# Designing a minibinder for a phage head closure protein

The target is a phage head closure protein from Intestinibacter bartlettii.

Target sequence: MRIDEIELVKKAYKSDKIGNQIEVLEKTTVFCEVKSISRTEFYQAAQSGMKPGAAFIIYLFEYDNQDTVIYNDVEYKVIKTYKINENDIELTCERVIG

Starting binder sequence: SRRKKIKIIVESLMRLLKKGGKMSLEDMKRFLERLIRRYGDEEMRKLYEKFLEEIKKIENKKDLFEKVKKFAQELIKILEKQQ

A model of the two together, with the target as the first chain:
Amino acid sequence: MRIDEIELVKKAYKSDKIGNQIEVLEKTTVFCEVKSISRTEFYQAAQSGMKPGAAFIIYLFEYDNQDTVIYNDVEYKVIKTYKINENDIELTCERVIG
Amino acid sequence: SRRKKIKIIVESLMRLLKKGGKMSLEDMKRFLERLIRRYGDEEMRKLYEKFLEEIKKIENKKDLFEKVKKFAQELIKILEKQQ
Repeated sequence: MRIDEIELVKKAYKSDKIGNQIEVLEKTTVFCEVKSISRTEFYQAAQSGMKPGAAFIIYLFEYDNQDTVIYNDVEYKVIKTYKINENDIELTCERVIG
Repeated sequence: SRRKKIKIIVESLMRLLKKGGKMSLEDMKRFLERLIRRYGDEEMRKLYEKFLEEIKKIENKKDLFEKVKKFAQELIKILEKQQ
């Protein structure tokens, strides 16, 4: 059941008045189901050398190959996607440290 | 903000119109109800309630897409008049 929300973030580039490229972040709020988030990820992940992870299920039509997710003000990098069916896609993510 | 919520609704409707064609009719209706319930502001409650009542009666995807398109256009006009 999709009762949570995430922001999908995509980098876009625009030119300023003198031709320099400026990076702009395009954020899209979508419904999600949170499949997993490591509860002990900061402490135990640091000890094991593993990055903290999360998995989200969203509607397939909402996904446009974004590589970044923001959930509860925490930034994640999308490392794998899996199309579950014609309605659903799972995003497997790792937390971005610093 | 009320304007931010309306923009979220409009942008979600546009994505559904562009890329949602493989969803079942009932899944589309469920998404639309959830979207309006989550982001529908009280000031426009009658407008949103009318939309939700109208889509309940729709029996095929083509008619639903036409209704969604008209509703999105109506919301865009409201955004333009407020600014």

Every structure and effect described here comes from a computed model of the interface, not from measurement.

## Helix 2 and its neighbours

What does D27G/R38I, in the binder's helix 2, do to the starting design?

Prediction: Binding is reduced, and the model cannot place the variant reliably. Binder D27 had hydrogen-bonded to target N87, while R38 formed a salt bridge with target E5 and lay against target F31. The starting design remains the running best.

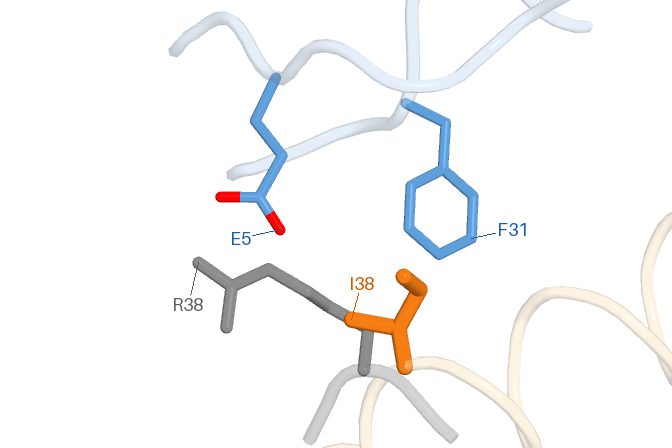
R38I beside target E5 and F31, with the old side chain gray, the new one orange and target residues blue. These views use one predicted model apiece and draw its polar contacts as dashes; some don't hold up in repeat predictions, and the text doesn't count them.

What about D27G alone?

Prediction: Binding is improved. Glycine gives up the hydrogen bond to target N87, but binder S24 now bonds to that residue through its backbone and rests against target E86. Removing an aspartate may let the binder's loop settle against this acidic patch. D27G is carried forward, and the comparison implicates R38I in the previous variant's decline.

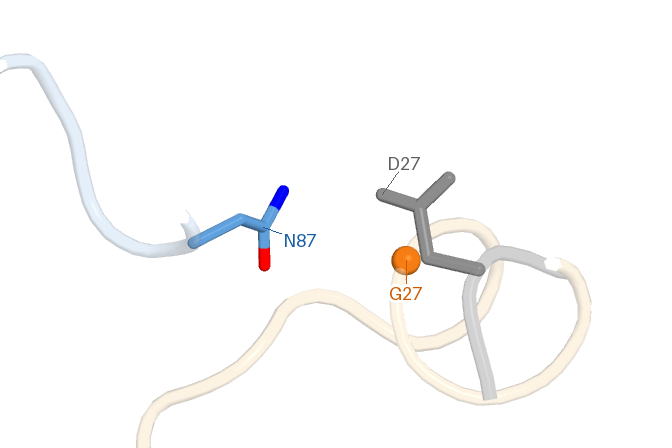
D27G beside target N87.

How does L16V/R30L/F31L, spanning helices 1 and 2, compare with the new running best?

Prediction: Binding is greatly reduced, with no dependable pose. Binder L16 had packed against target F61, and binder F31 against target F31, Y59 and F61, whereas R30 only grazed the target. Smaller side chains may underfill this aromatic surface, though the mutations cannot be judged separately.

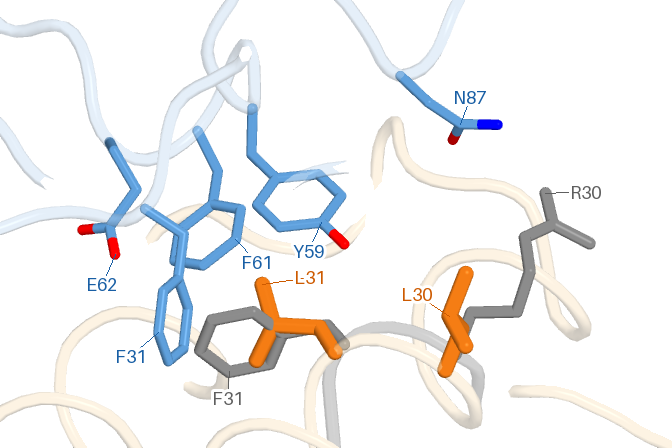
F31L and R30L near target F31, Y59, F61, E62 and N87.

Does R15D/K19R/G20P, all in helix 1, change the picture?

Prediction: Binding is sharply reduced, and the placement is uncertain. Binder R15 had formed a salt bridge with target E62, and K19 had packed on target F61 and bonded to its backbone. Aspartate could repel that glutamate and proline could distort the helix; either might contribute.

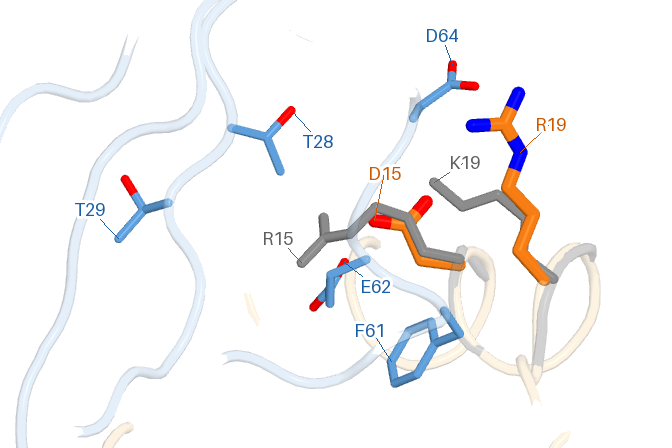
R15D and K19R, overlaid on the earlier pose, near target T28, T29, F61, E62 and D64.

## The binder's outer surface

What follows from K57D, in a binder loop?

Prediction: Binding is reduced. Neither lysine nor aspartate keeps a steady contact with the target, so the contacts offer no explanation.

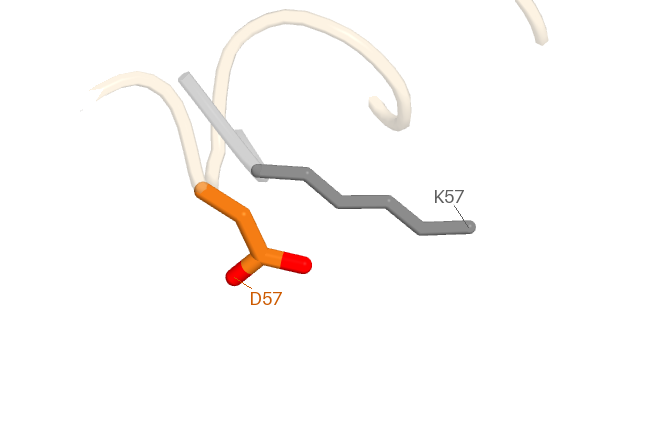
K57D, with no target residue close enough to draw.

And from R3E, near the start of helix 1?

Prediction: Binding is essentially unchanged. Neither side chain makes a lasting contact with the target, and the running best keeps R3.

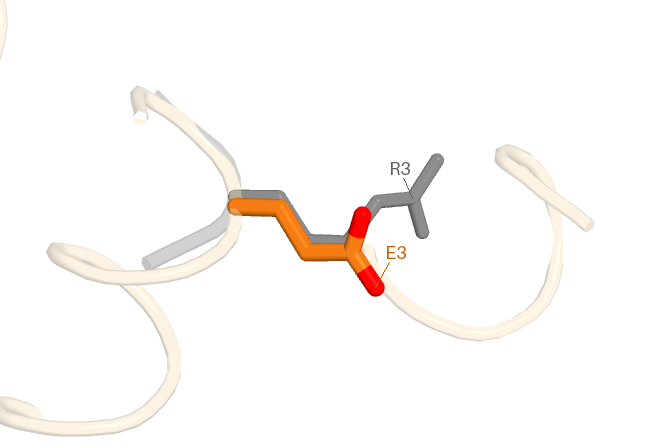
R3E, with no target residue nearby.

## The helices facing target E5, F31 and E62

What happens with R34K in helix 2?

Prediction: Binding is greatly reduced. The binder's arginine had hydrogen-bonded to the backbone of target R2 and packed on target R2 and F31. Lysine packs on target I3 and F31 without that bond, and binder S24 loses touch with target E86. Keeping the positive charge is evidently not enough.

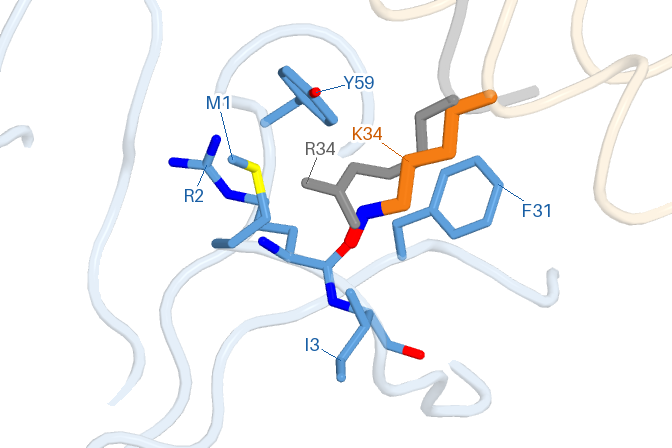
R34K near target M1, R2, I3, F31 and Y59.

How does the binder respond to R15N/R38Q, one mutation in each helix?

Prediction: A large reduction in binding follows, and no reliable pose emerges. The two arginines had paired with target E62 and E5, respectively. Neutral amides cannot form salt bridges, a plausible cause that cannot be assigned to either site alone.

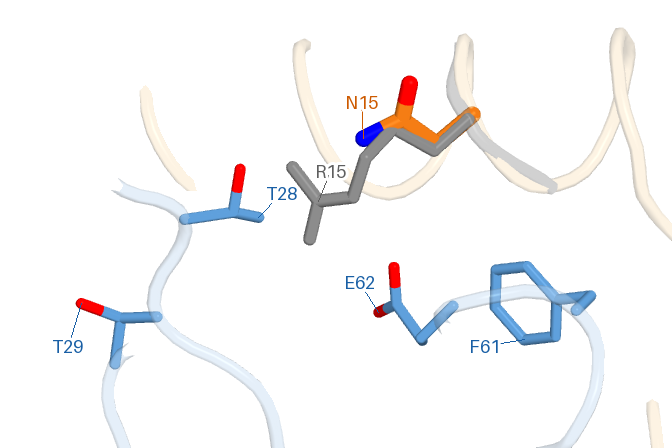
R15N, overlaid on the earlier pose, near target T28, T29, F61 and E62.

What comes of K22G/R38I/Y39A, at the ends of the same helices?

Prediction: Binding is much reduced, again without a trustworthy pose. Binder K22 had only brushed target E86, but R38 and Y39 both engaged target E5 and F31. Isoleucine and alanine offer the glutamate no polar side chain, which may matter.

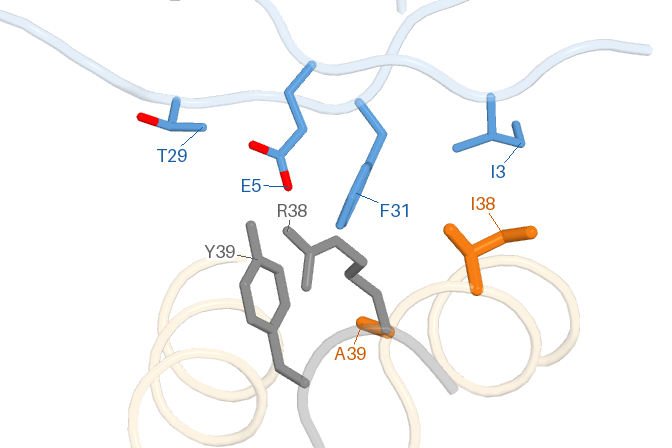
R38I and Y39A near target I3, E5, T29 and F31.

Where does R15N/G27L/R34M leave the design?

Prediction: Binding is strongly reduced. Binder N15 lies against target F61 with no salt bridge to target E62, L27 presses on target N87, and M34 packs on target F31 and Y59. Binder S24 loses its packing on target E86 and its backbone bond to target N87. Leucine may crowd that loop, though all three mutations remain suspects.

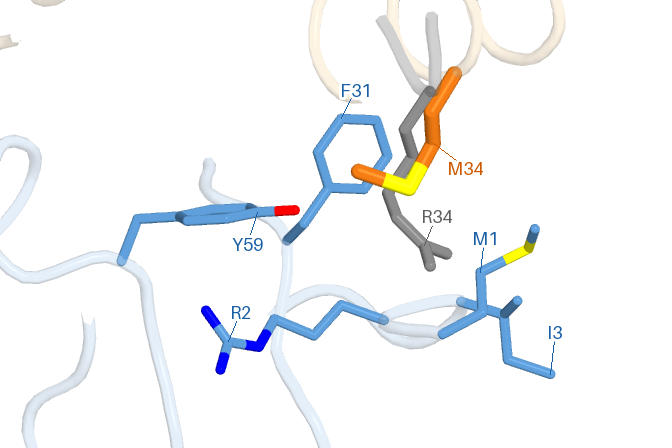
R34M near target M1, R2, I3, F31 and Y59.

What is the effect of R15F by itself?

Prediction: Binding is greatly reduced, and the model finds no convincing placement. Phenylalanine is bulky but cannot replace the arginine's salt bridge with target E62. Every variant replacing binder R15 has fared much worse, suggesting a need for its long, positive side chain.

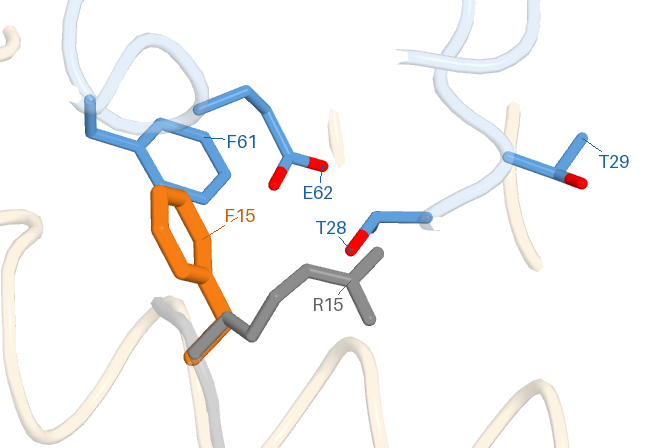
R15F, overlaid on the earlier pose, near target T28, T29, F61 and E62.

How does K22G/R34N/Y39A fare?

Prediction: Binding is reduced. Binder N34 retains the bond to the backbone of target R2, but A39 cannot bond to target E5. Binder S24 also loses its packing on target E86 and a bond to target N87. New bonds from binder R15 and R38 to the target backbone apparently do not compensate.

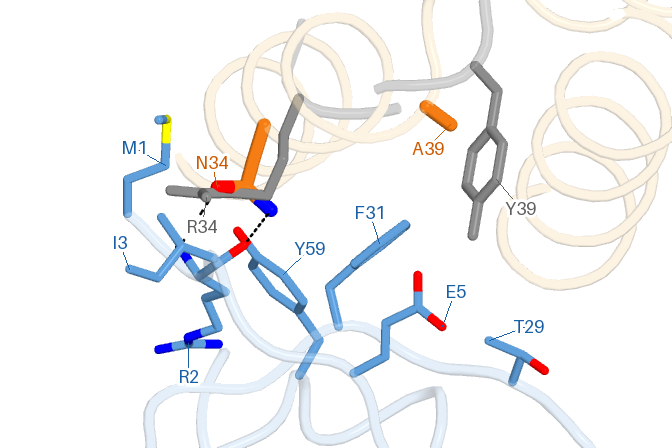
R34N and Y39A near target M1, R2, I3, E5, T29, F31 and Y59.

What does Y39G do on its own in helix 2?

Prediction: The result is reduced binding and a shifted pose. The binder's tyrosine had bonded to target E5 and packed on target F31, which glycine scarcely reaches. Binder K4, K5 and I8 take up contacts there, while M23 and S24 lose others. The tyrosine probably helps hold the binder in register.

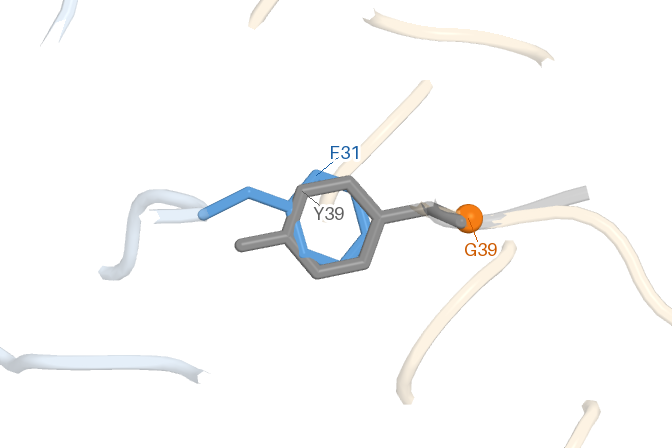
Y39G near target F31, with the old binder overlaid on the new pose.

What about R34N/R37E/K57D, in helix 2 and a binder loop?

Prediction: Binding is improved, and all three mutations enter the running best. Binder N34 stays against target F31 and hydrogen-bonds to target Y59 instead of target R2. A short amide may suit the tyrosine's hydroxyl. Binder positions 37 and 57 make no steady contact before or after. K57D alone was unfavorable and R34N is never tested alone, so the credit belongs to the combination.

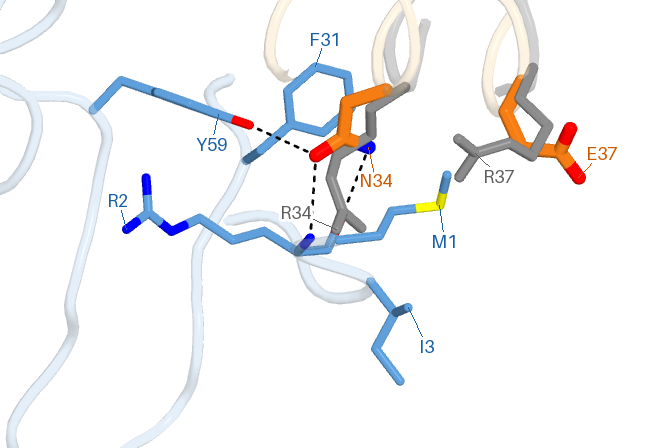
R34N and R37E near target M1, R2, I3, F31 and Y59.

## The connecting loop and surrounding helices

How does L16F/M23L/E37F, in helices 1 and 2 and the loop between them, compare?

Prediction: Binding is greatly reduced, leaving the pose in doubt. Binder L16 had packed on target F61, and M23 on target Y59, F61 and N87, while E37 had no steady contact. A larger ring and a branched leucine may fit this patch less well than the original pair.

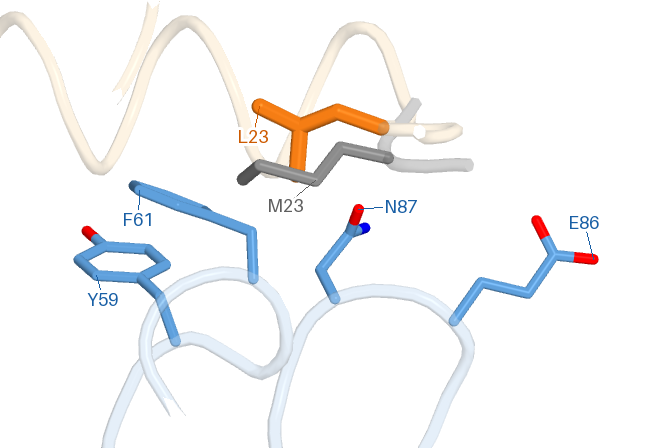
M23L near target Y59, F61, E86 and N87.

What results from L17I/D63E, in helices 1 and 4?

Prediction: Binding is improved, and both mutations are kept. Neither position touches the target steadily, so the effect is presumably indirect. Binder I8 now packs on target T29, and R15 bonds to the backbone of target T29 and packs on target E62. Binder K19 loses its bond to target F61, and M23 its contact with target N87.

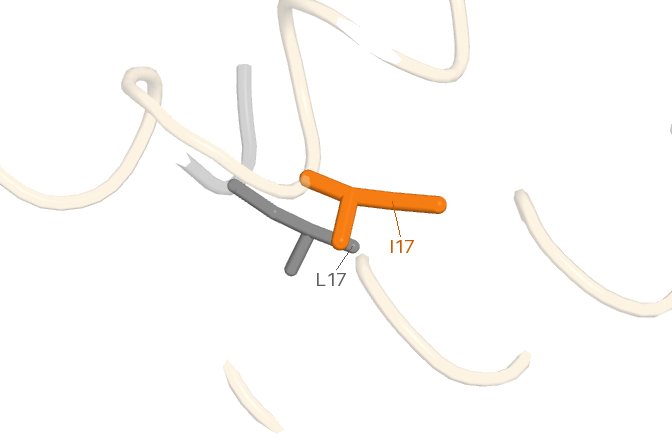
L17I, with no target residue close enough to draw.

Does V68A/E74Q/K81A, all in helix 4, make a difference?

Prediction: Binding is reduced. None of these positions has a steady target contact before or after, so the contacts do not account for it.

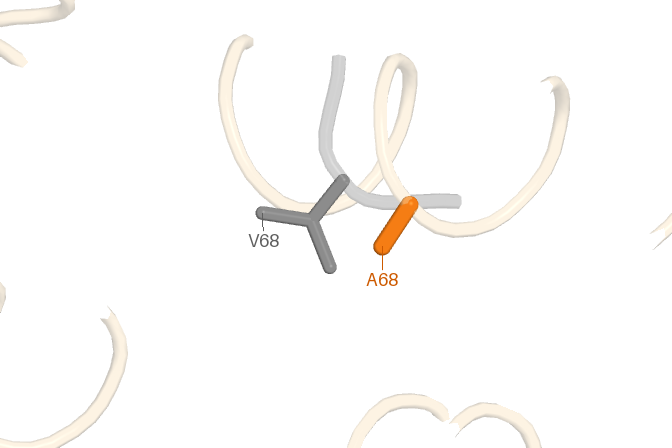
V68A, with the old binder overlaid on the new pose and no target residue nearby.

What does R38I do alone in the present running best?

Prediction: Binding is about unchanged, so R38 stays. Isoleucine keeps the packing on target F31 but loses the salt bridge with target E5, and binder N34 loses its bond to target Y59. Binder I8 and I9 gain contacts with target F31, perhaps compensating. Earlier variants containing R38I did worse, so its cost seems to depend on the surrounding sequence.

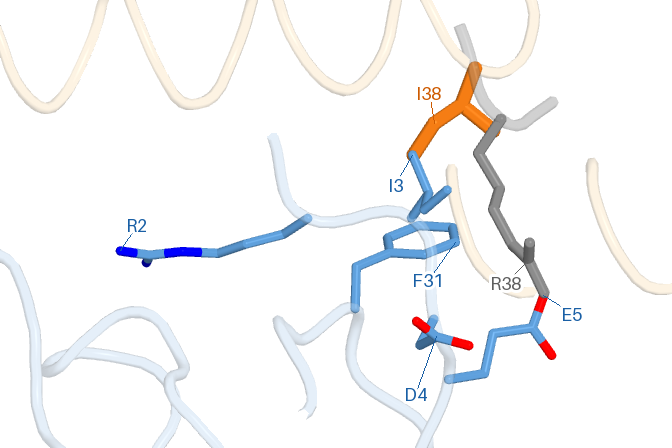
R38I near target R2, I3, D4, E5 and F31.

## The whole interface

The overall best design carries L17I/D27G/R34N/R37E/K57D/D63E. Its predicted binding is greatly improved over the start, and its interface is modelled with confidence.

Final binder sequence: SRRKKIKIIVESLMRLIKKGGKMSLEGMKRFLENLIERYGDEEMRKLYEKFLEEIKDIENKKELFEKVKKFAQELIKILEKQQ

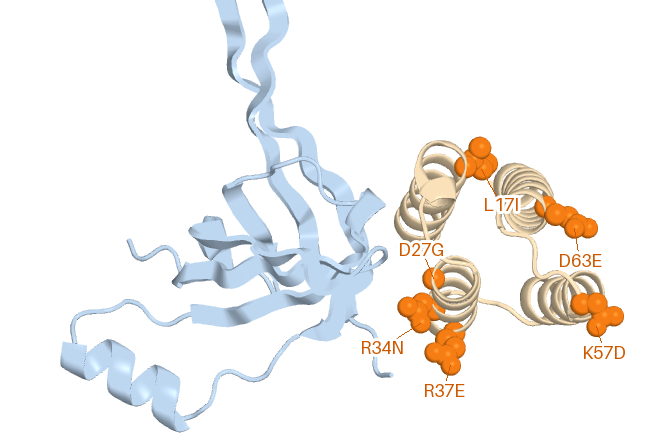
The final complex, with the target pale blue, the binder pale orange and side chains that differ from the start as orange spheres.

The predictions favor a binder that covers the target's aromatic F31, Y59 and F61 with hydrophobic side chains, here binder L16, M23, F31 and L35. Resizing the first three is disfavored, though only tested in combinations.

Around that patch, they favor arginine at binder position 15 for target E62, and tyrosine at 39 for target E5 and F31. Glycine at 27 appears to let binder S24 meet target E86 and N87. Asparagine at 34, bonding to target Y59, belongs to a favored combination, while the salt bridge from binder R38 looks dispensable in the final design.

The predictions argue against replacing binder R15, stripping the side chain from Y39 or putting lysine at 34. They also caution against treating positions away from the target as free to change, since mutations there move predicted binding in both directions.